# Changing a minibinder against dihydroneopterin aldolase

The target is dihydroneopterin aldolase from Bacteroidota, or possibly one domain of it: MLTVSLHGIKIAAPHGLYPEEQVLGNKFEVDVDVLLATITDSPLPFVDYTLINSIVAGVFLRPELLLEKFVHQIHTELKQHVPDAIKIKVTVRKLHPPMAGDISYAQVYYEA

The starting binder has 77 residues: NPMTKEELRAEIERLWDLRYRIFLRARARYAGKPKSPYGVPKPVTAALLRDPRFVRYLRRFKAAWAQLQELDREERQ

Predicted starting complex, target first:
């Protein structure tokens, strides 16, 4: 099994439900992991990091407020472009959300 | 001078960072005040929207975001 990963994709975007988030926006961080089968007599599959970054950045341009929707949309587009993937994990973090407490991030991930 | 998508993303990041620093100062200034349901001192949002620098950066952020969305839409067509 081979896993290709692009982690720590940073994105500032005007997404969030609360009035403070509407004024400030949020900083997000995205991790992608793509699990591939390896076959000993075949070339190893290639996953383009530039493509992963482009898909993530493109999804964040859509008018969406929920982290769950972003993870699902990124996963769907990645699966379309890497149909041979056995499993894809997409993690989205909202960094230092301006809420009560000293919270490093709020996170959602989807793996299928 | 049209900006590329990469230049617009960098500008969006820079404008967010500038506004976040103003936000942190406002949050500290009003730390003793009652907080909103999200946990931010209630005067903060109004103070940000009265700050000319914050408002200028916010307008530029929104403009850059809209330009980036338009470039992305053109590429998908």
């Amino acid at each position: 099994m081979l896993t290709v990963s692009l982690h720590g994709i940073k994105i500032a975007a005007p997404h969030g439900l609360y009035p403070e988030e509407q004024v400030l926006g949020n900083k997000f961080e995205v991790d992608v992991d793509v699990l591939l089968a390896t076959i000993t007599d075949s070339p190893l599959p290639f996953v383009d990091y530039t493509l992963i970054n482009s898909i993530v950045a493109g999804v964040f341009l859509r008018p969406e407020l929920l982290l769950e929707k972003f993870v699902h949309q990124i996963h769907t587009e990645l699966k379309q472009h890497v149909p041979d993937a056995i499993k894809i994990k997409v993690t989205v973090r909202k960094l230092h959300p301006p809420m009560a407490g000293d919270i490093s991030y709020a996170q959602v991930y989807y793996e299928a | 001078n049209p900006m590329t998508k990469e230049e617009l993303r960098a500008e969006i990041e820079r404008l967010w960072d500038l506004r976040y620093r103003i936000f942190l100062r406002a949050r500290a200034r009003y730390a003793g005040k009652p907080k909103s349901p999200y946990g931010v001192p209630k005067p903060v949002t109004a103070a940000l929207l009265r700050d000319p620098r914050f408002v200028r950066y916010l307008r530029r952020f929104k403009a850059a975001w809209a330009q980036l969305q338009e470039l992305d839409r053109e590429e998908r067509q």

On the target, the site includes a strand around A12, a short helical stretch around V23, the loop around P98, and a helix carrying L61. The binder meets it with three helices and the loop after helix 1. All structures and effects described here come from a prediction model, and real binding may differ.

Each variant is made from the baseline, the best-ranked design up to that point, and is compared with it.

## Around target L61 and V23

The first variant changes L to V at position 48 and Q to F at position 69. Binder L48 grazes target V23, while Q69 hydrogen-bonds to the backbone of target L61. Predicted binding is greatly reduced, and the starting design remains the baseline. V48 rests against V23 and F69 against L61, but the hydrogen bond is gone, and binder I12 and E13 lose hold of target A12. The new hydrophobic contacts may come at the cost of helix 1's fit.

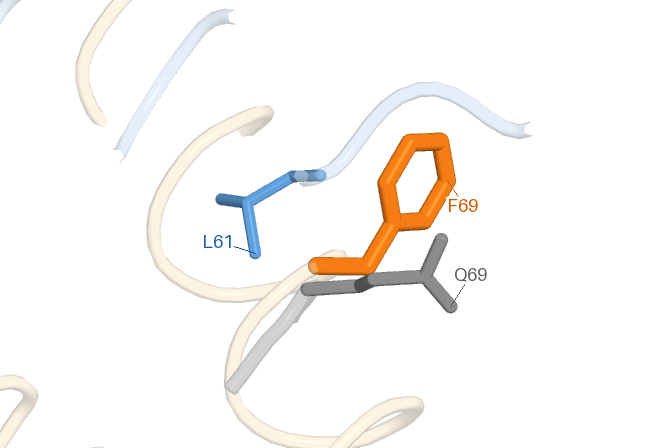
Q to F at binder position 69 beside target L61, with the old side chain gray, the new one orange and target residues blue. Dashes in these pictures mark polar contacts in a single prediction; the discussion ignores those that don't recur across predictions.

Next comes L to R at position 58, where the leucine only brushes target V23. Predicted binding improves, and R58 joins the baseline. The arginine lies against V23 and hydrogen-bonds to the backbone of target Q22 and V23. It probably suits this spot because its long stem offers nonpolar surface while its tip reaches carbonyl oxygens that leucine cannot bond with.

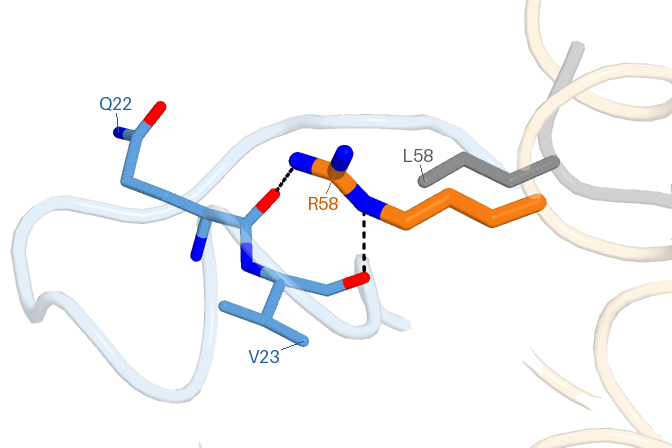
L to R at position 58, with target Q22 and V23.

## Nonpolar side chains along the interface

This variant pairs V to L at position 40 with L to T at position 49. Binder V40 touches target E20, and L49 touches target V23. The pair ranks worse and is dropped. L40 reaches further, to target P98 and M99, and T49 still meets V23. However, binder Y38 loses its backbone hydrogen bond to target A100, and binder T45 loses E20 and V23. Either change could have shifted these neighbors.

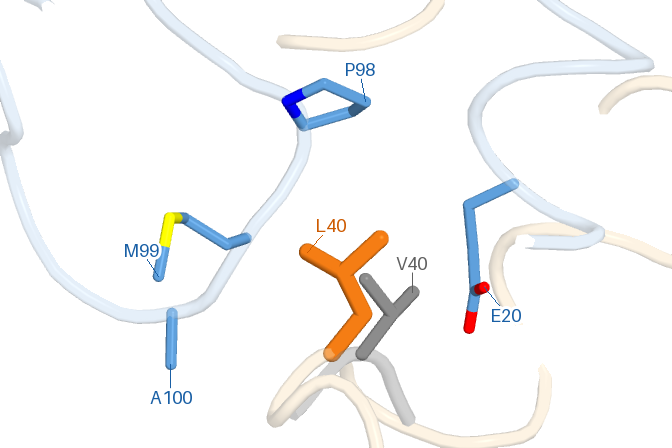
V to L at position 40, with target E20, P98, M99 and A100.

In helix 3, F to L at position 61 replaces a ring that sits against target A13 and P14. By the model, this variant is far less likely to bind, so F61 stays. The leucine finds no lasting contact, and binder W16 loses contacts with target L24 and G25. The broad ring seems to fill a space that leucine cannot, steadying the neighboring helix too.

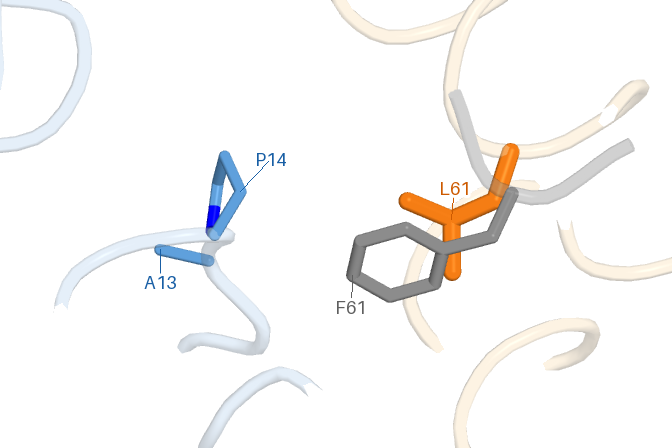
F to L at position 61, with target A13 and P14.

Helix 1 now takes R to L at position 9 and Y to V at position 20. Binder R9 skims target A57, and Y20 contacts target L24 and H96. Predicted binding is reduced, and neither change is kept. L9 has no consistent partner, and V20 only grazes L24. Binder W16 loses its hydrogen bonds, and D17 its salt bridge to target K27. Short, branched valine may fit this helix poorly, though its effect cannot be separated from that of L9.

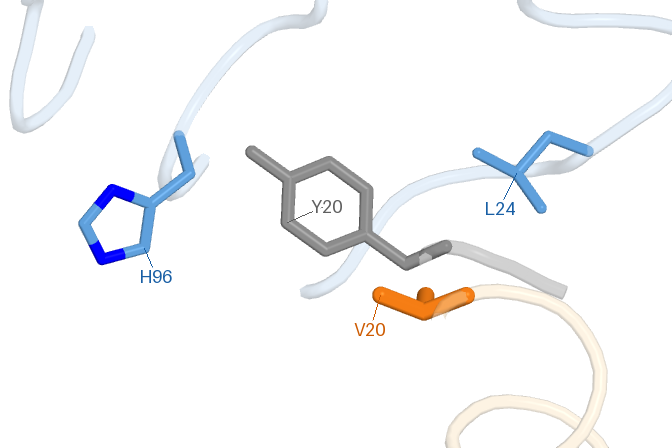
Y to V at position 20, with target L24 and H96.

## Polar contacts of the loop and helix 1

Binder S36 hydrogen-bonds to target E20, and the next change is S to T at position 36. Predicted binding is essentially unchanged, so the baseline keeps serine. Threonine preserves the bond and adds some packing against E20, while binder T45 loses touch with that residue. Either small hydroxyl side chain appears to serve.

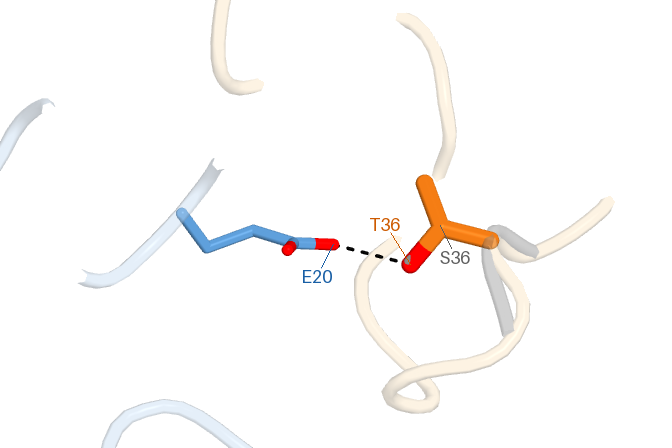
S to T at position 36, with target E20.

E to Q at position 13 removes the charge from a side chain that forms a salt bridge with target K27. The variant ranks about level, and E13 stays. Glutamine instead hydrogen-bonds to the backbone of target K10 and lies against K10 and A12. These contacts may make up for the salt bridge.

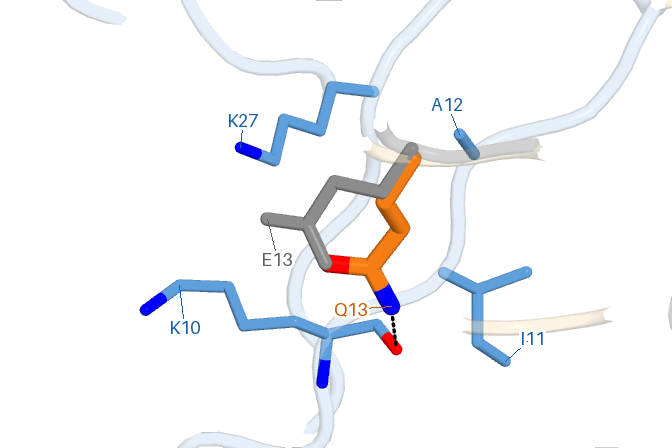
E to Q at position 13, with target K10, I11, A12 and K27.

The next variant combines R to K at position 27 with Y to Q at position 38. Binder R27 hydrogen-bonds to the backbone of target M99. Y38 touches target Y18, E20, E21, P98 and M99, hydrogen-bonds to E21, and bonds backbone to backbone with A100. Together the changes are predicted to strengthen binding, and both enter the baseline. Binder K27 bonds to the backbone of both M99 and G101. Q38 gives up E21 and P98 but keeps the rest. A better fit to this target loop is plausible, though neither change can be credited alone.

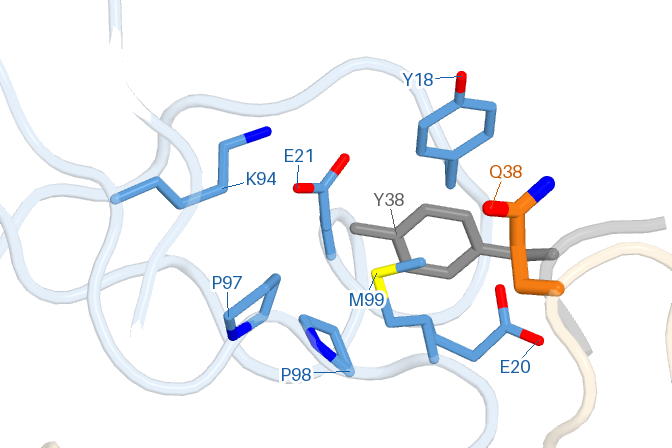
Y to Q at position 38, with nearby target residues including Y18, E20, E21, P98 and M99.

## Facing target H96, V23 and L61

Y to L at position 20 alters a binder residue that now touches only target H96. The model sees little difference, and Y20 is retained. Leucine reaches H96 as well, which suggests that this contact needs some bulk but not an aromatic ring or hydroxyl.

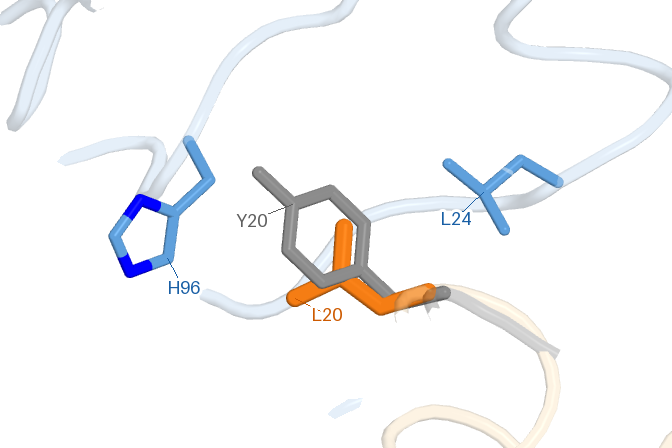
Y to L at position 20, with target L24 and H96.

Now K to I at position 27 accompanies F to Y at position 54. Binder K27 bonds to the backbone of target M99 and G101, while F54 lies against target V23 and L24. This variant ranks much worse and is discarded. Isoleucine cannot donate side-chain hydrogen bonds and loses contact with the target. Y54 gains a bond to the V23 backbone but leaves L24. Losing the lysine's bonds is a likely cost, and the added hydroxyl may also displace the ring.

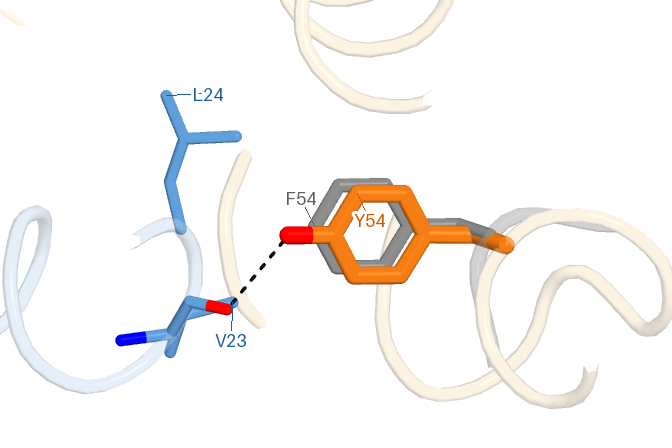
F to Y at position 54, with target V23 and L24.

Q to N at position 69 shortens the side chain that bonds to the backbone of target L61. Predicted binding holds about steady, and the baseline is unaltered. Asparagine loses the bond and hardly reaches L61. That bond therefore seems dispensable, and its loss alone is unlikely to explain the large drop with V48 and F69.

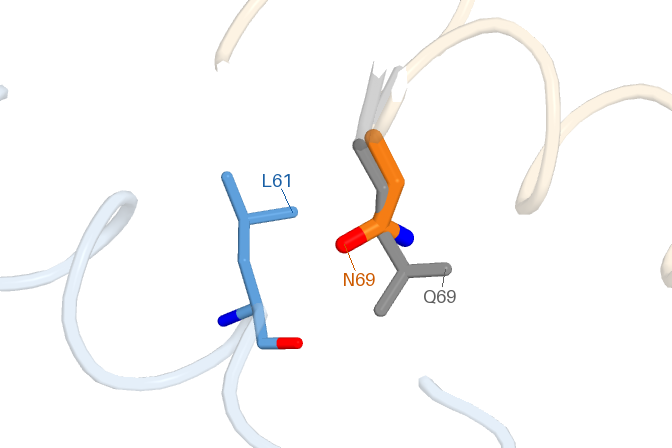
Q to N at position 69, with target L61.

## Beside target E20 and K27

Q to A at position 38 trims a residue that contacts target Y18, E20 and M99 and bonds through its backbone to A100. The change is predicted to weaken binding, so Q38 stays. Alanine touches Y18 and P98, and its backbone bond moves to M99. Binder T45 also loses E20, and L48 loses target V23. A longer side chain probably holds the loop in place.

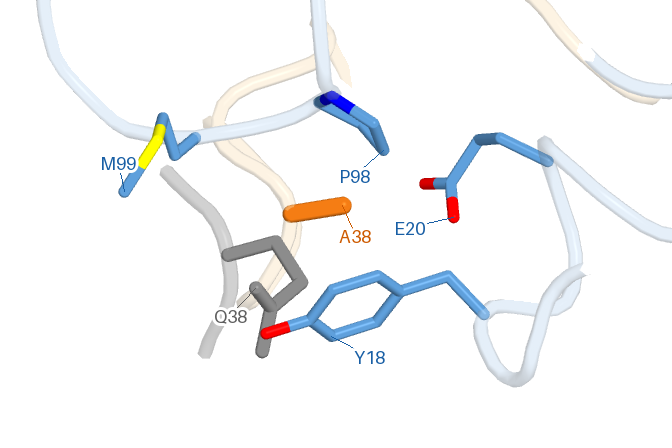
Q to A at position 38, with target Y18, E20, P98 and M99.

Another variant joins E to D at position 13 with L to F at position 49. Binder E13 lies along target K27 in a salt bridge, and L49 meets target V23. The model finds it less likely to bind, and it is set aside. D13 keeps the salt bridge without the packing. F49 still touches V23, but binder T45 loses E20 and V23. Since Q13 was tolerated without packing against K27, the bulky ring is a reasonable but unproven suspect.

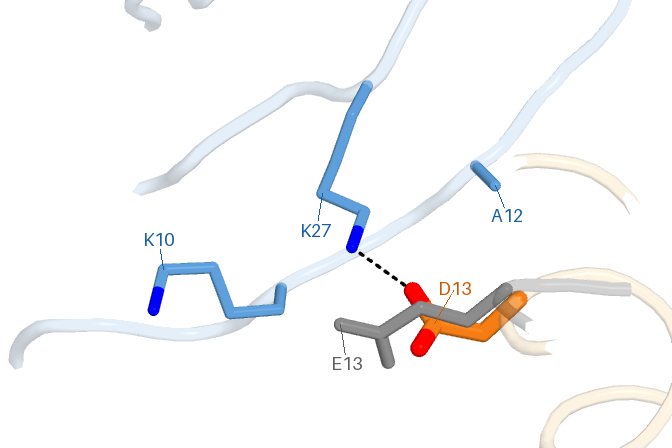
E to D at position 13, with target K10, A12 and K27.

## Along helices 1 and 3

Here the changes are R to F at position 9 and R to K at position 19. Binder R9 makes only glancing contact with target A57. R19 lies against target L24 and bonds to the backbone of V23 and L24. Predicted binding is improved, and this variant becomes the baseline. F9 settles against target I11, A57 and L61, while K19 keeps only the L24 interactions. The ring plausibly covers a hydrophobic patch that arginine and leucine both missed, although the lysine may contribute.

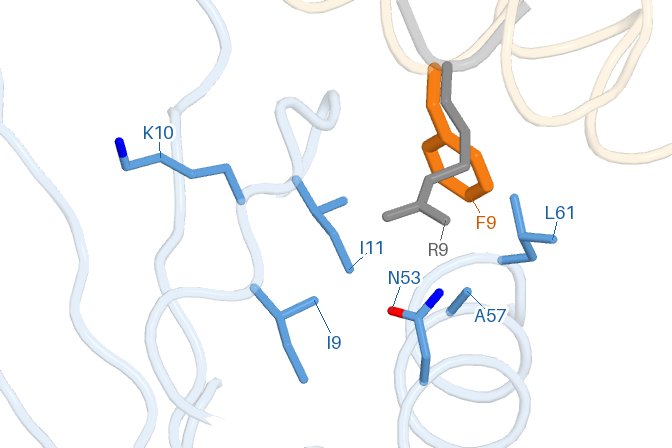
R to F at position 9, with nearby target residues including I11, A57 and L61.

R to L at position 58 restores the starting residue in place of the arginine that bonds to the backbone of target Q22 and V23. The variant ranks worse, so R58 remains. Leucine again just brushes V23, and binder T45, L48 and L49 lose contacts too. The arginine appears to help seat helix 2.

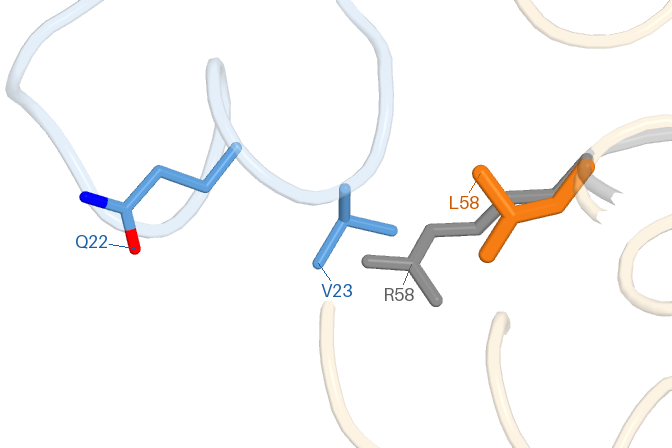
R to L at position 58, with target Q22 and V23.

P to E at position 37 comes with L to V at position 68. Binder P37 has no regular target partner, and L68 touches target L61. Predicted binding scarcely moves, and neither is adopted. E37 also stays clear of the target, and V68 still meets L61, so a smaller hydrophobic residue seems sufficient there.

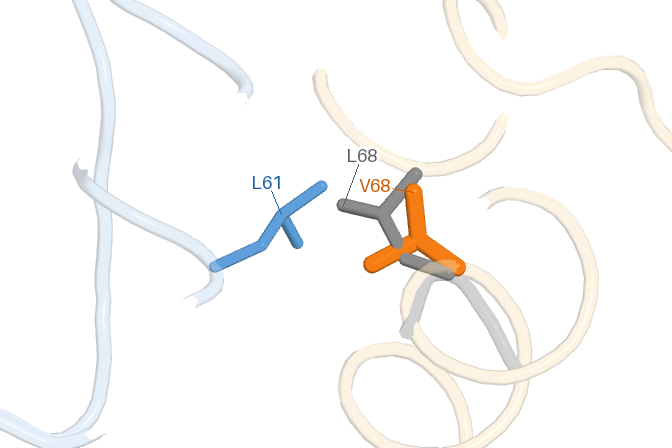
L to V at position 68, with target L61.

The next pair is K to M at position 62 and R to N at position 76, where neither original residue holds a contact with the target. The ranking is much the same, and the baseline stands. M62 reaches target P14, while N76 remains unengaged. An added contact evidently need not improve the prediction.

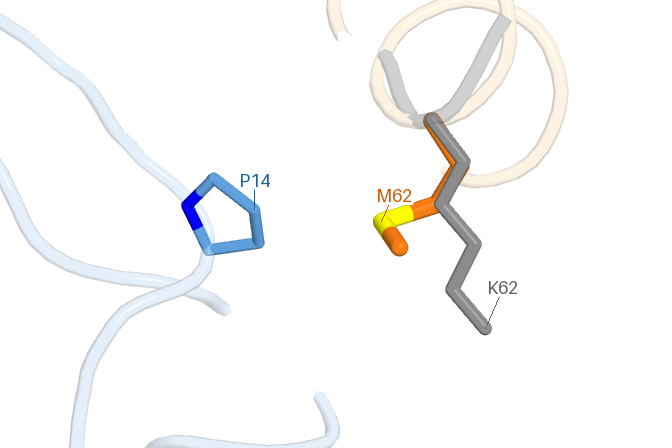
K to M at position 62, with target P14.

## Around target E20 and V23

Helix 2 receives T to V at position 45 and L to M at position 48. Binder T45 touches target E20 and V23, and L48 touches V23. Predicted binding is about unchanged, so both original residues stay. V45 keeps only E20, M48 grazes V23, and binder R58 loses its bond to target Q22. The contacts do not explain why these losses cost so little.

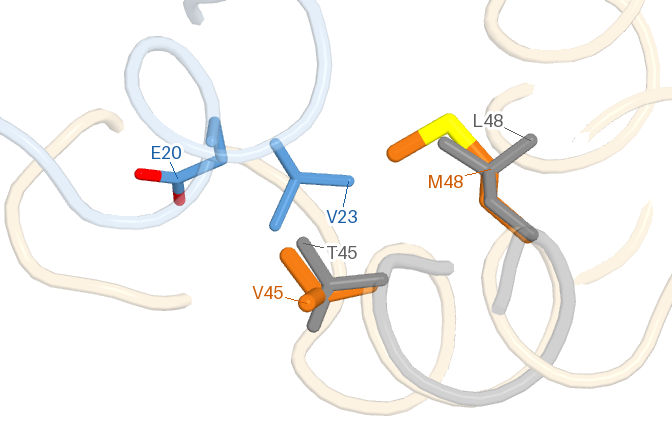
T to V at position 45 and L to M at position 48, with target E20 and V23.

Q to A at position 38 is now combined with R to L at position 58. Binder Q38 contacts target Y18, E20, M99 and A100, and R58 bonds to target Q22 and V23. Predicted binding is reduced, and the baseline is kept. A38 touches Y18 and shifts its backbone bond to M99, while L58 meets V23 without hydrogen bonds. Binder K27 also loses its bond to M99. The result agrees with each change tried alone.

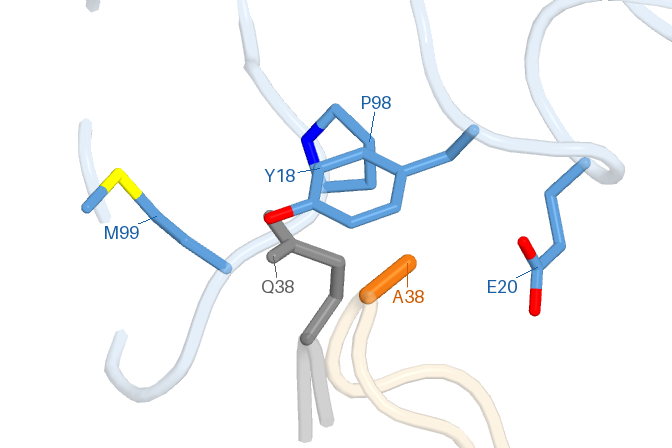
Q to A at position 38, with target Y18, E20, P98 and M99.

## What the target wants

The best design carries F9, K19, K27, Q38 and R58. It ranks far better than the start, and the model is confident in its interface: NPMTKEELFAEIERLWDLKYRIFLRAKARYAGKPKSPQGVPKPVTAALLRDPRFVRYRRRFKAAWAQLQELDREERQ

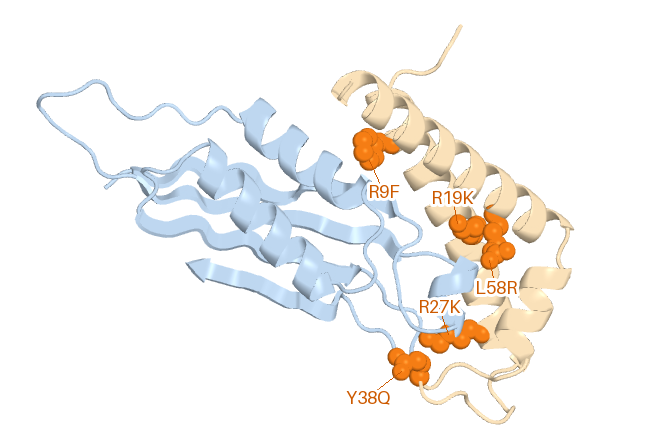
The whole final complex, with the target pale blue, the binder pale orange and side chains that differ from the start as orange spheres.

The predictions favor aromatic rings on the target's nonpolar patches. Binder F61, over target A12, A13 and P14, has the clearest support. F9 covers target I11, A57 and L61, though it arrived with K19. Binder W16, F23 and W65 also make broad contacts, but are never varied.

They also favor long polar side chains beside the target's exposed backbone. Binder R58, bonding to target Q22 and V23, beats leucine in both directions. Binder K27, bonding to target M99 and G101, is supported only by paired changes. Position 38 does better with glutamine than alanine, and its backbone pairs with target A100.

The model is more tolerant at binder positions 13, 20, 36 and 69, which accept glutamine, leucine, threonine and asparagine respectively, without gain. It argues against leucine at 58 or 61 and alanine at 38. Valine at 20, isoleucine at 27, tyrosine at 54, phenylalanine at 69 and the replacements at 49 call for caution, since each appears only in a pair that ranks worse. A new contact is most promising when the surrounding ones survive it.